The target is a BrxA/BrxB family bacilliredoxin from Bacilli: MVYDSPIFLEIIQPMRKELTEIGFQELRSSDDVESAFAEKGITLCVVNSICGCAAGIARPAVAQAIAEGPKPDHMVTVFAGQDVEATQKARTYFKGYAPSSPSIAVLKDGNFVTLIERQQIEGHTTDDVKQKVQHALSQVQ

The starting binder was a nanobody, numbered sequentially along its chain like the target: QVQLVESGGALVQPGGSLRLSCAASGFTIKNKIVRWYRQAPGKEREWVAGMLPGGKYISYEDSVKGRFTISRDDARNTVYLQMNSLKPEDTAVYYCNVFGRNDYWGQGTQVTVSS

The structures were generated by a model, and all effects on binding were predicted from them, not measured.

## Design 1: position 101

The first substitution, R to Y at position 101 in the binder's CDR3, weakened predicted binding. R101 had only grazed target G23, and the tyrosine variant could not be placed reliably on the target. So faint a contact did not explain the loss. The starting nanobody remained the parent sequence, the best so far and the basis for the next design.

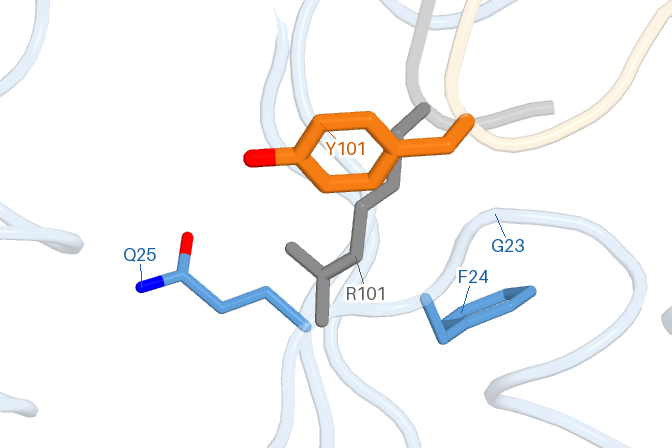
R to Y at position 101 near target G23, F24 and Q25, with the old side chain in gray, the new one in orange and target residues in blue. Each close-up shows one of several predicted models, with close polar atoms joined by dashes; the description keeps to bonds found in a majority of the models.

## Design 2: position 50

With G to R at position 50 in CDR2, predicted binding was weaker than for the parent sequence. The glycine had lightly touched target A67, whereas the variant had no dependable binding pose. A long, charged side chain may not have fitted where there had been none.

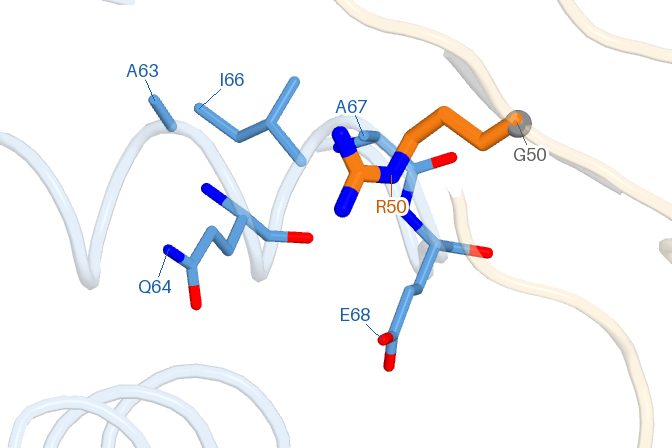
G to R at position 50, overlaid on the parent's pose beside target A63, Q64 and I66 to E68.

## Design 3: positions 31, 59 and 101

This design combined N to V at position 31, S to T at position 59 and R to L at position 101, one in each CDR. Predicted binding was weaker. In the parent sequence, S59 had packed against target E68 and hydrogen-bonded to it, while N31 and R101 had skimmed target E21 and G23. Threonine's extra methyl group might have disturbed that bond, but the variant's placement was uncertain and no single substitution could be blamed.

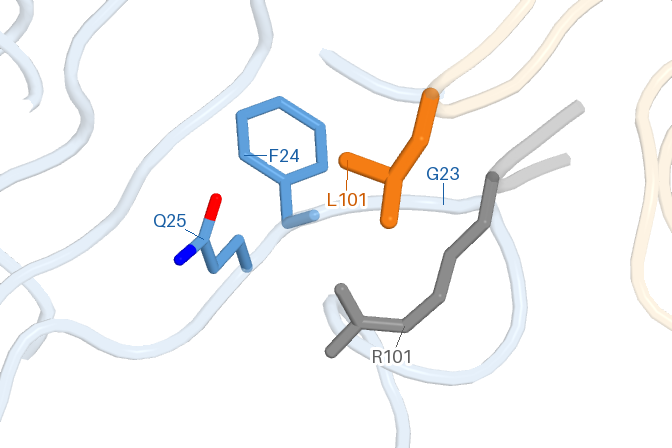
R to L at position 101, with target G23, F24 and Q25.

## Design 4: positions 31, 52 and 101

Together, N to V at position 31, L to V at position 52 and R to I at position 101 gave weaker predicted binding. Of the three original residues, only L52 in CDR2 had packed firmly, against target helix residues A63 and A67. The shorter valine may have failed to reach these alanines, although no trustworthy pose emerged and the other substitutions could have contributed.

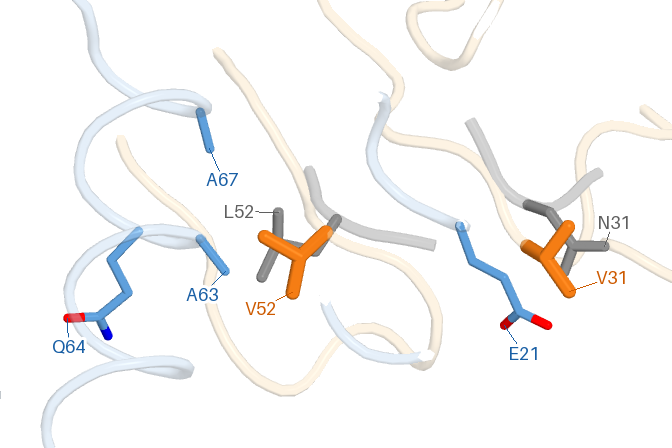
L to V at position 52 and N to V at position 31, with target E21, A63, Q64 and A67.

## Design 5: positions 31, 100 and 103

N to G at position 31 was joined by G to N at position 100 and D to E at position 103, and predicted binding weakened. The original contacts had all been light: binder N31 with target E21, G100 with target I22, G23 and M75, and D103 with target K71. They offered no clear explanation, and the new complex was too uncertain to interpret.

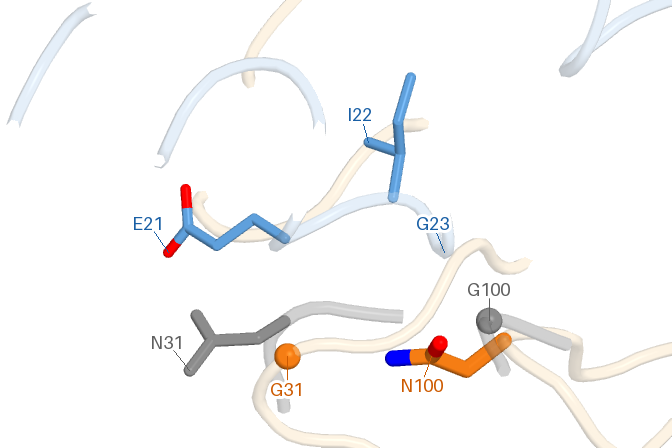
G to N at position 100 and N to G at position 31, beside target E21, I22 and G23.

## Design 6: positions 31, 33 and 100

The substitutions were N to H at position 31, I to D at position 33 and G to Q at position 100. The variant was predicted to bind more weakly than the parent sequence. I33 in CDR1 had rested on a nonpolar patch formed by target I22, I66 and A67. Burying a charged aspartate there would be costly, a plausible cause that three simultaneous changes and an unresolved pose left unconfirmed.

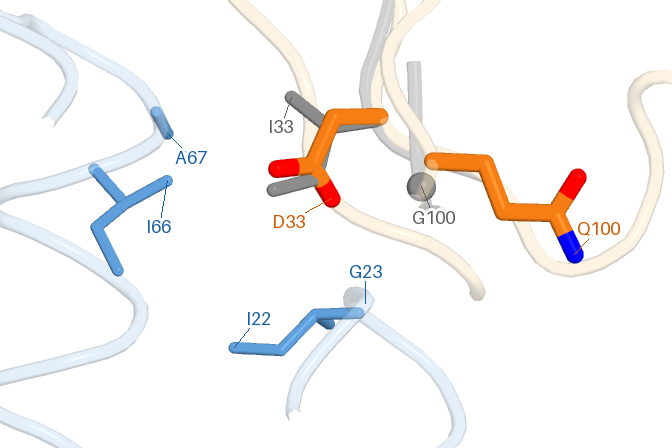
I to D at position 33 and G to Q at position 100, superimposed on the parent's pose with target I22, G23, I66 and A67.

## Design 7: positions 33, 53 and 103

Changing I to L at position 33, P to I at position 53 and D to S at position 103 led to weaker predicted binding. Binder I33 and P53 had both leaned on target I22, and the variant found no convincing orientation. Both replacements were nonpolar, so side-chain shape or the rigidity of proline may have mattered, as may the lost negative charge near target K71.

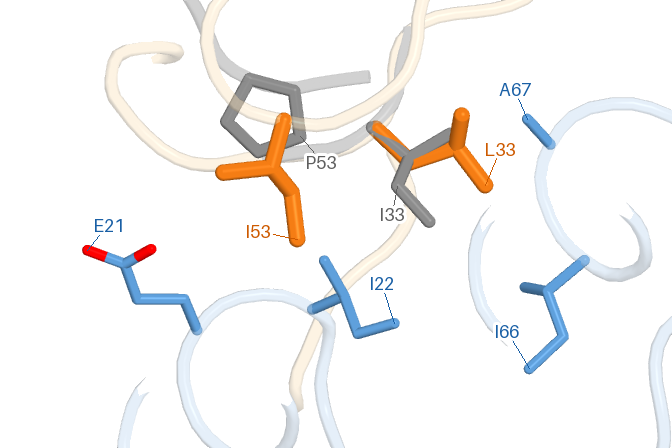
I to L at position 33 and P to I at position 53, overlaid on the parent's pose with target E21, I22, I66 and A67.

## Design 8: positions 31, 34 and 100

For N to G at position 31, V to L at position 34 and G to N at position 100, the prediction was weaker binding. Binder V34 had made no consistent contact with the target, and N31 and G100 only marginal ones. Without a reliable model of the new complex, the contacts left this result unexplained.

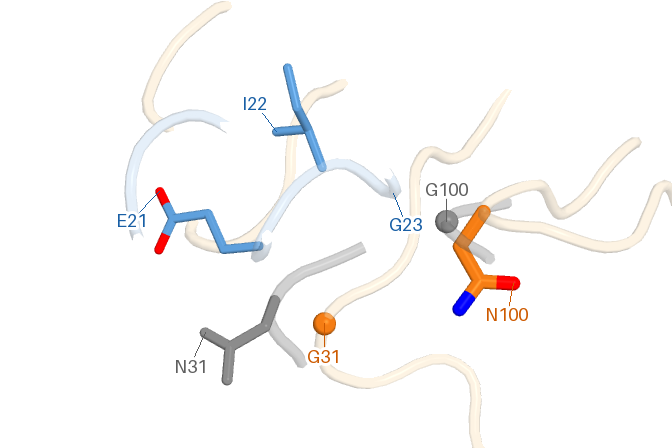
G to N at position 100 and N to G at position 31, with target E21 to G23.

## Design 9: position 50

A single substitution, G to D at position 50, made predicted binding weaker, and the parent sequence was still the starting nanobody. Like the arginine variant, this one could not be positioned with confidence. Since both charges were disfavored, limited room beside target A67 seemed a likelier cause than the sign of the charge.

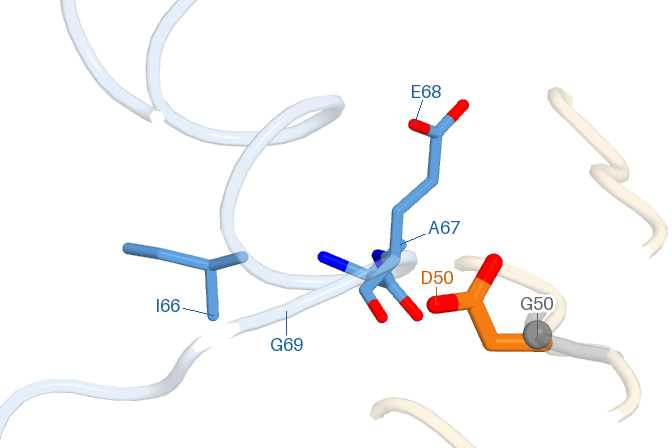
G to D at position 50, laid over the parent's pose beside target I66 to G69.

## Design 10: positions 35, 100 and 103

This design combined R to K at position 35 in CDR1 with G to N at position 100 and D to E at position 103 in CDR3. Predicted binding was much stronger, and it became the parent sequence.

K35 kept the arginine's hydrogen bond to the backbone of target I66 and its packing on A67. N100 lightly touched target E21 as well as the glycine's former neighbors. The longer E103 now packed against target K71, an oppositely charged partner. Elsewhere, binder R101 settled onto target G23, while binder I33 lost its packing on target I22.

Design 5 had included the same two CDR3 substitutions, so the difference lay in gaining K35, keeping N31, or both. No substitution could be credited alone.

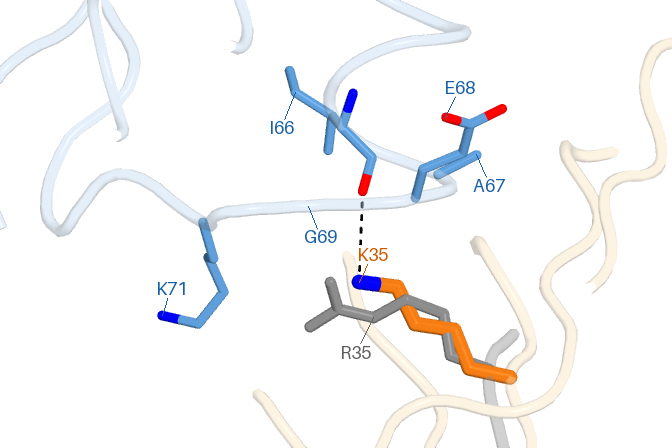
R to K at position 35, with target I66 to G69 and K71.

## Design 11: position 103

Substituting E to V at position 103 weakened predicted binding relative to the new parent sequence. Glutamate had packed against target K71, which valine scarcely reached. Binder I33 regained its contact with target I22, but apparently this did not offset the lost length and negative charge. E103 was retained.

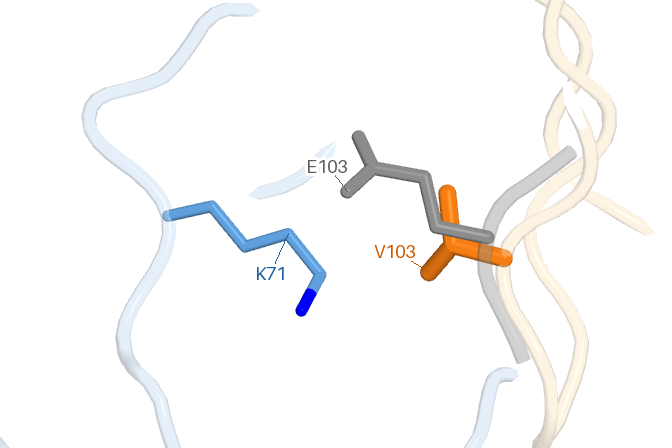
E to V at position 103, beside target K71.

## Design 12: position 99

With F to I at position 99 in CDR3, predicted binding became much stronger. The phenylalanine had packed against target I66, K71 and M75, whereas isoleucine kept only K71 in this model. In CDR1, however, N31 now packed on target E21 and I33 on target I22, although R101 in CDR3 lost its packing on target G23. The smaller side chain may have let CDR1 sit closer, improving the overall fit at the expense of its own contacts. I99 entered the parent sequence.

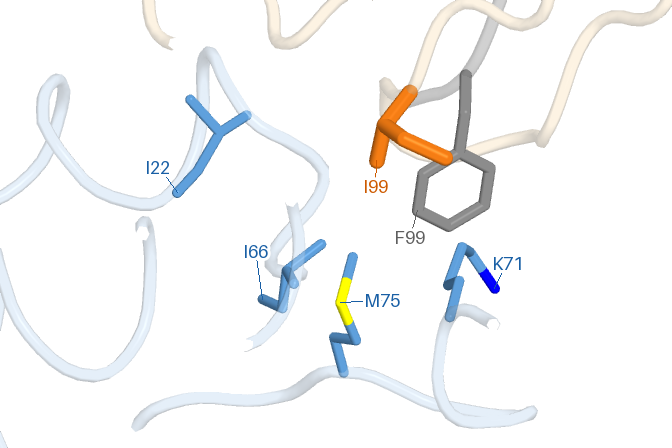
F to I at position 99, among target I22, I66, K71 and M75.

## Design 13: position 32

K to Y at position 32 in CDR1 strengthened predicted binding and was carried forward. The lysine had brushed target E21 and I22, while the tyrosine made no lasting contact with the target. The benefit was therefore probably indirect, perhaps through the arrangement of the loops. Binder N100 gained a hydrogen bond to the backbone of target E21 and packed against I22, while binder L52 lost a contact with target Q64.

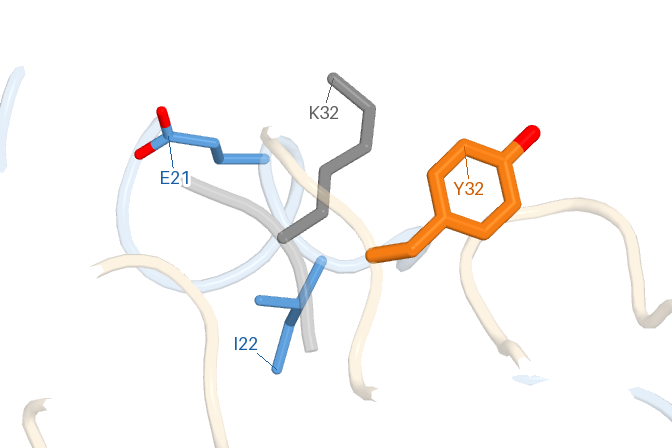
K to Y at position 32, with target E21 and I22.

## Design 14: position 57

After Y to F at position 57 in CDR2, predicted binding was essentially unchanged. Removing the hydroxyl eliminated hydrogen bonds to target E68 and K130, but the ring still lay against target Q64 and E68 and also met A67. Either the added packing compensated, or those bonds offered little over bonds to water. The parent sequence kept Y57.

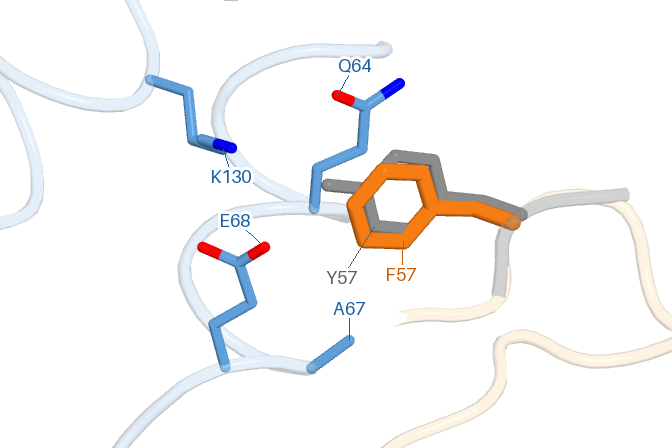
Y to F at position 57, with target Q64, A67, E68 and K130.

## Design 15: lysine at position 52

L to K at position 52 gave much weaker predicted binding. Leucine had covered the methyl groups of target A63 and A67, and the lysine variant had no well-defined place on the target. The two alanines offered nothing to stabilize a buried charge, which probably worked against lysine. L52 stayed.

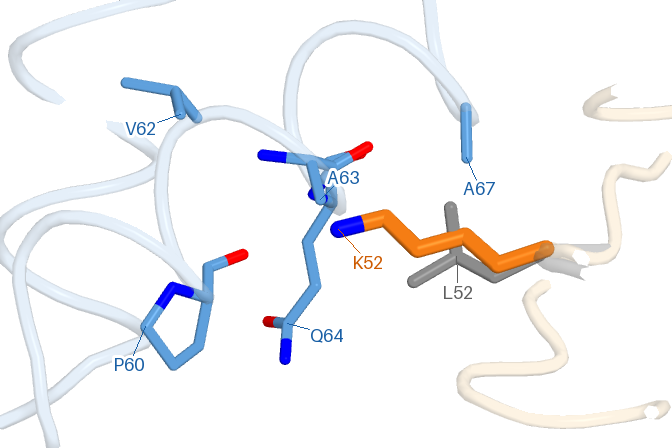
L to K at position 52, superimposed on the parent's pose with target P60, V62, A63, Q64 and A67.

## Design 16: tyrosine at position 52

When the substitution was L to Y at position 52, predicted binding was much weaker than for the parent sequence. No credible pose showed what replaced the leucine's packing on target A63 and A67. Taken with lysine and, less directly, the valine of design 4, the result suggested that this site needed both nonpolar character and a size close to leucine's.

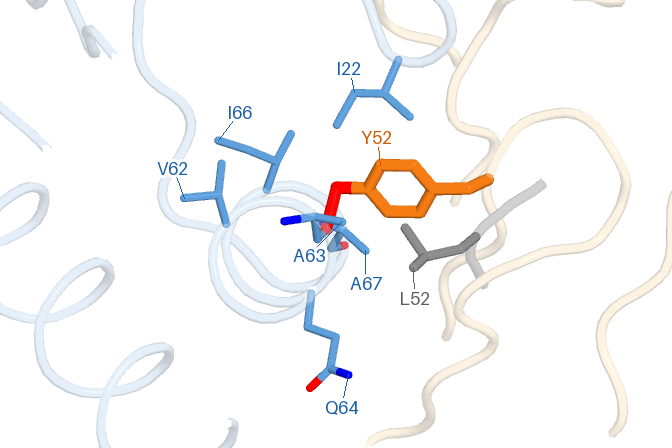
L to Y at position 52, with target I22, V62 to Q64, I66 and A67.

## What the predictions favor

Design 13 was the best overall, with much stronger predicted binding than the starting nanobody and a confidently modelled interface. It carried the new residues Y32, K35, I99, N100 and E103.

Its sequence was: QVQLVESGGALVQPGGSLRLSCAASGFTIKNYIVKWYRQAPGKEREWVAGMLPGGKYISYEDSVKGRFTISRDDARNTVYLQMNSLKPEDTAVYYCNVINRNEYWGQGTQVTVSS

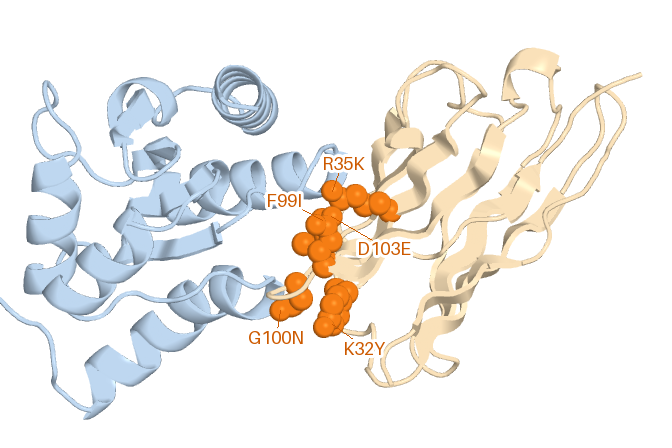
The whole final complex, with the target in pale blue, the binder in pale orange and side chains that differ from the start as orange spheres.

The predictions favored a binder that covered the target's nonpolar helical patch with aliphatic side chains of moderate size. In the final model, binder I33 lay on target I22, I66 and A67, L52 on target A63 and A67, and P53 on target I22. Binder I99, clearly preferred to phenylalanine, reached target I66 as well as K71 in that model.

Around this patch, hydrogen-bond donors engaged the target's backbone: binder K35 bonded to target I66 and G69, W47 to target A67, N100 to target E21, and R101 to target G23. Binder S59 and Y57 held target E68, although an aromatic ring without the hydroxyl sufficed at position 57. Glutamate was preferred to valine at position 103, facing target K71, and tyrosine to lysine at position 32, despite its lack of steady contact.

The predictions argued against replacing binder G50 with a charged residue, L52 with lysine or tyrosine, or R101 with tyrosine. Substitutions at binder N31, I33, V34, P53 and S59 appeared only in combinations with weaker predicted binding, so the case for preserving each of them was more tentative.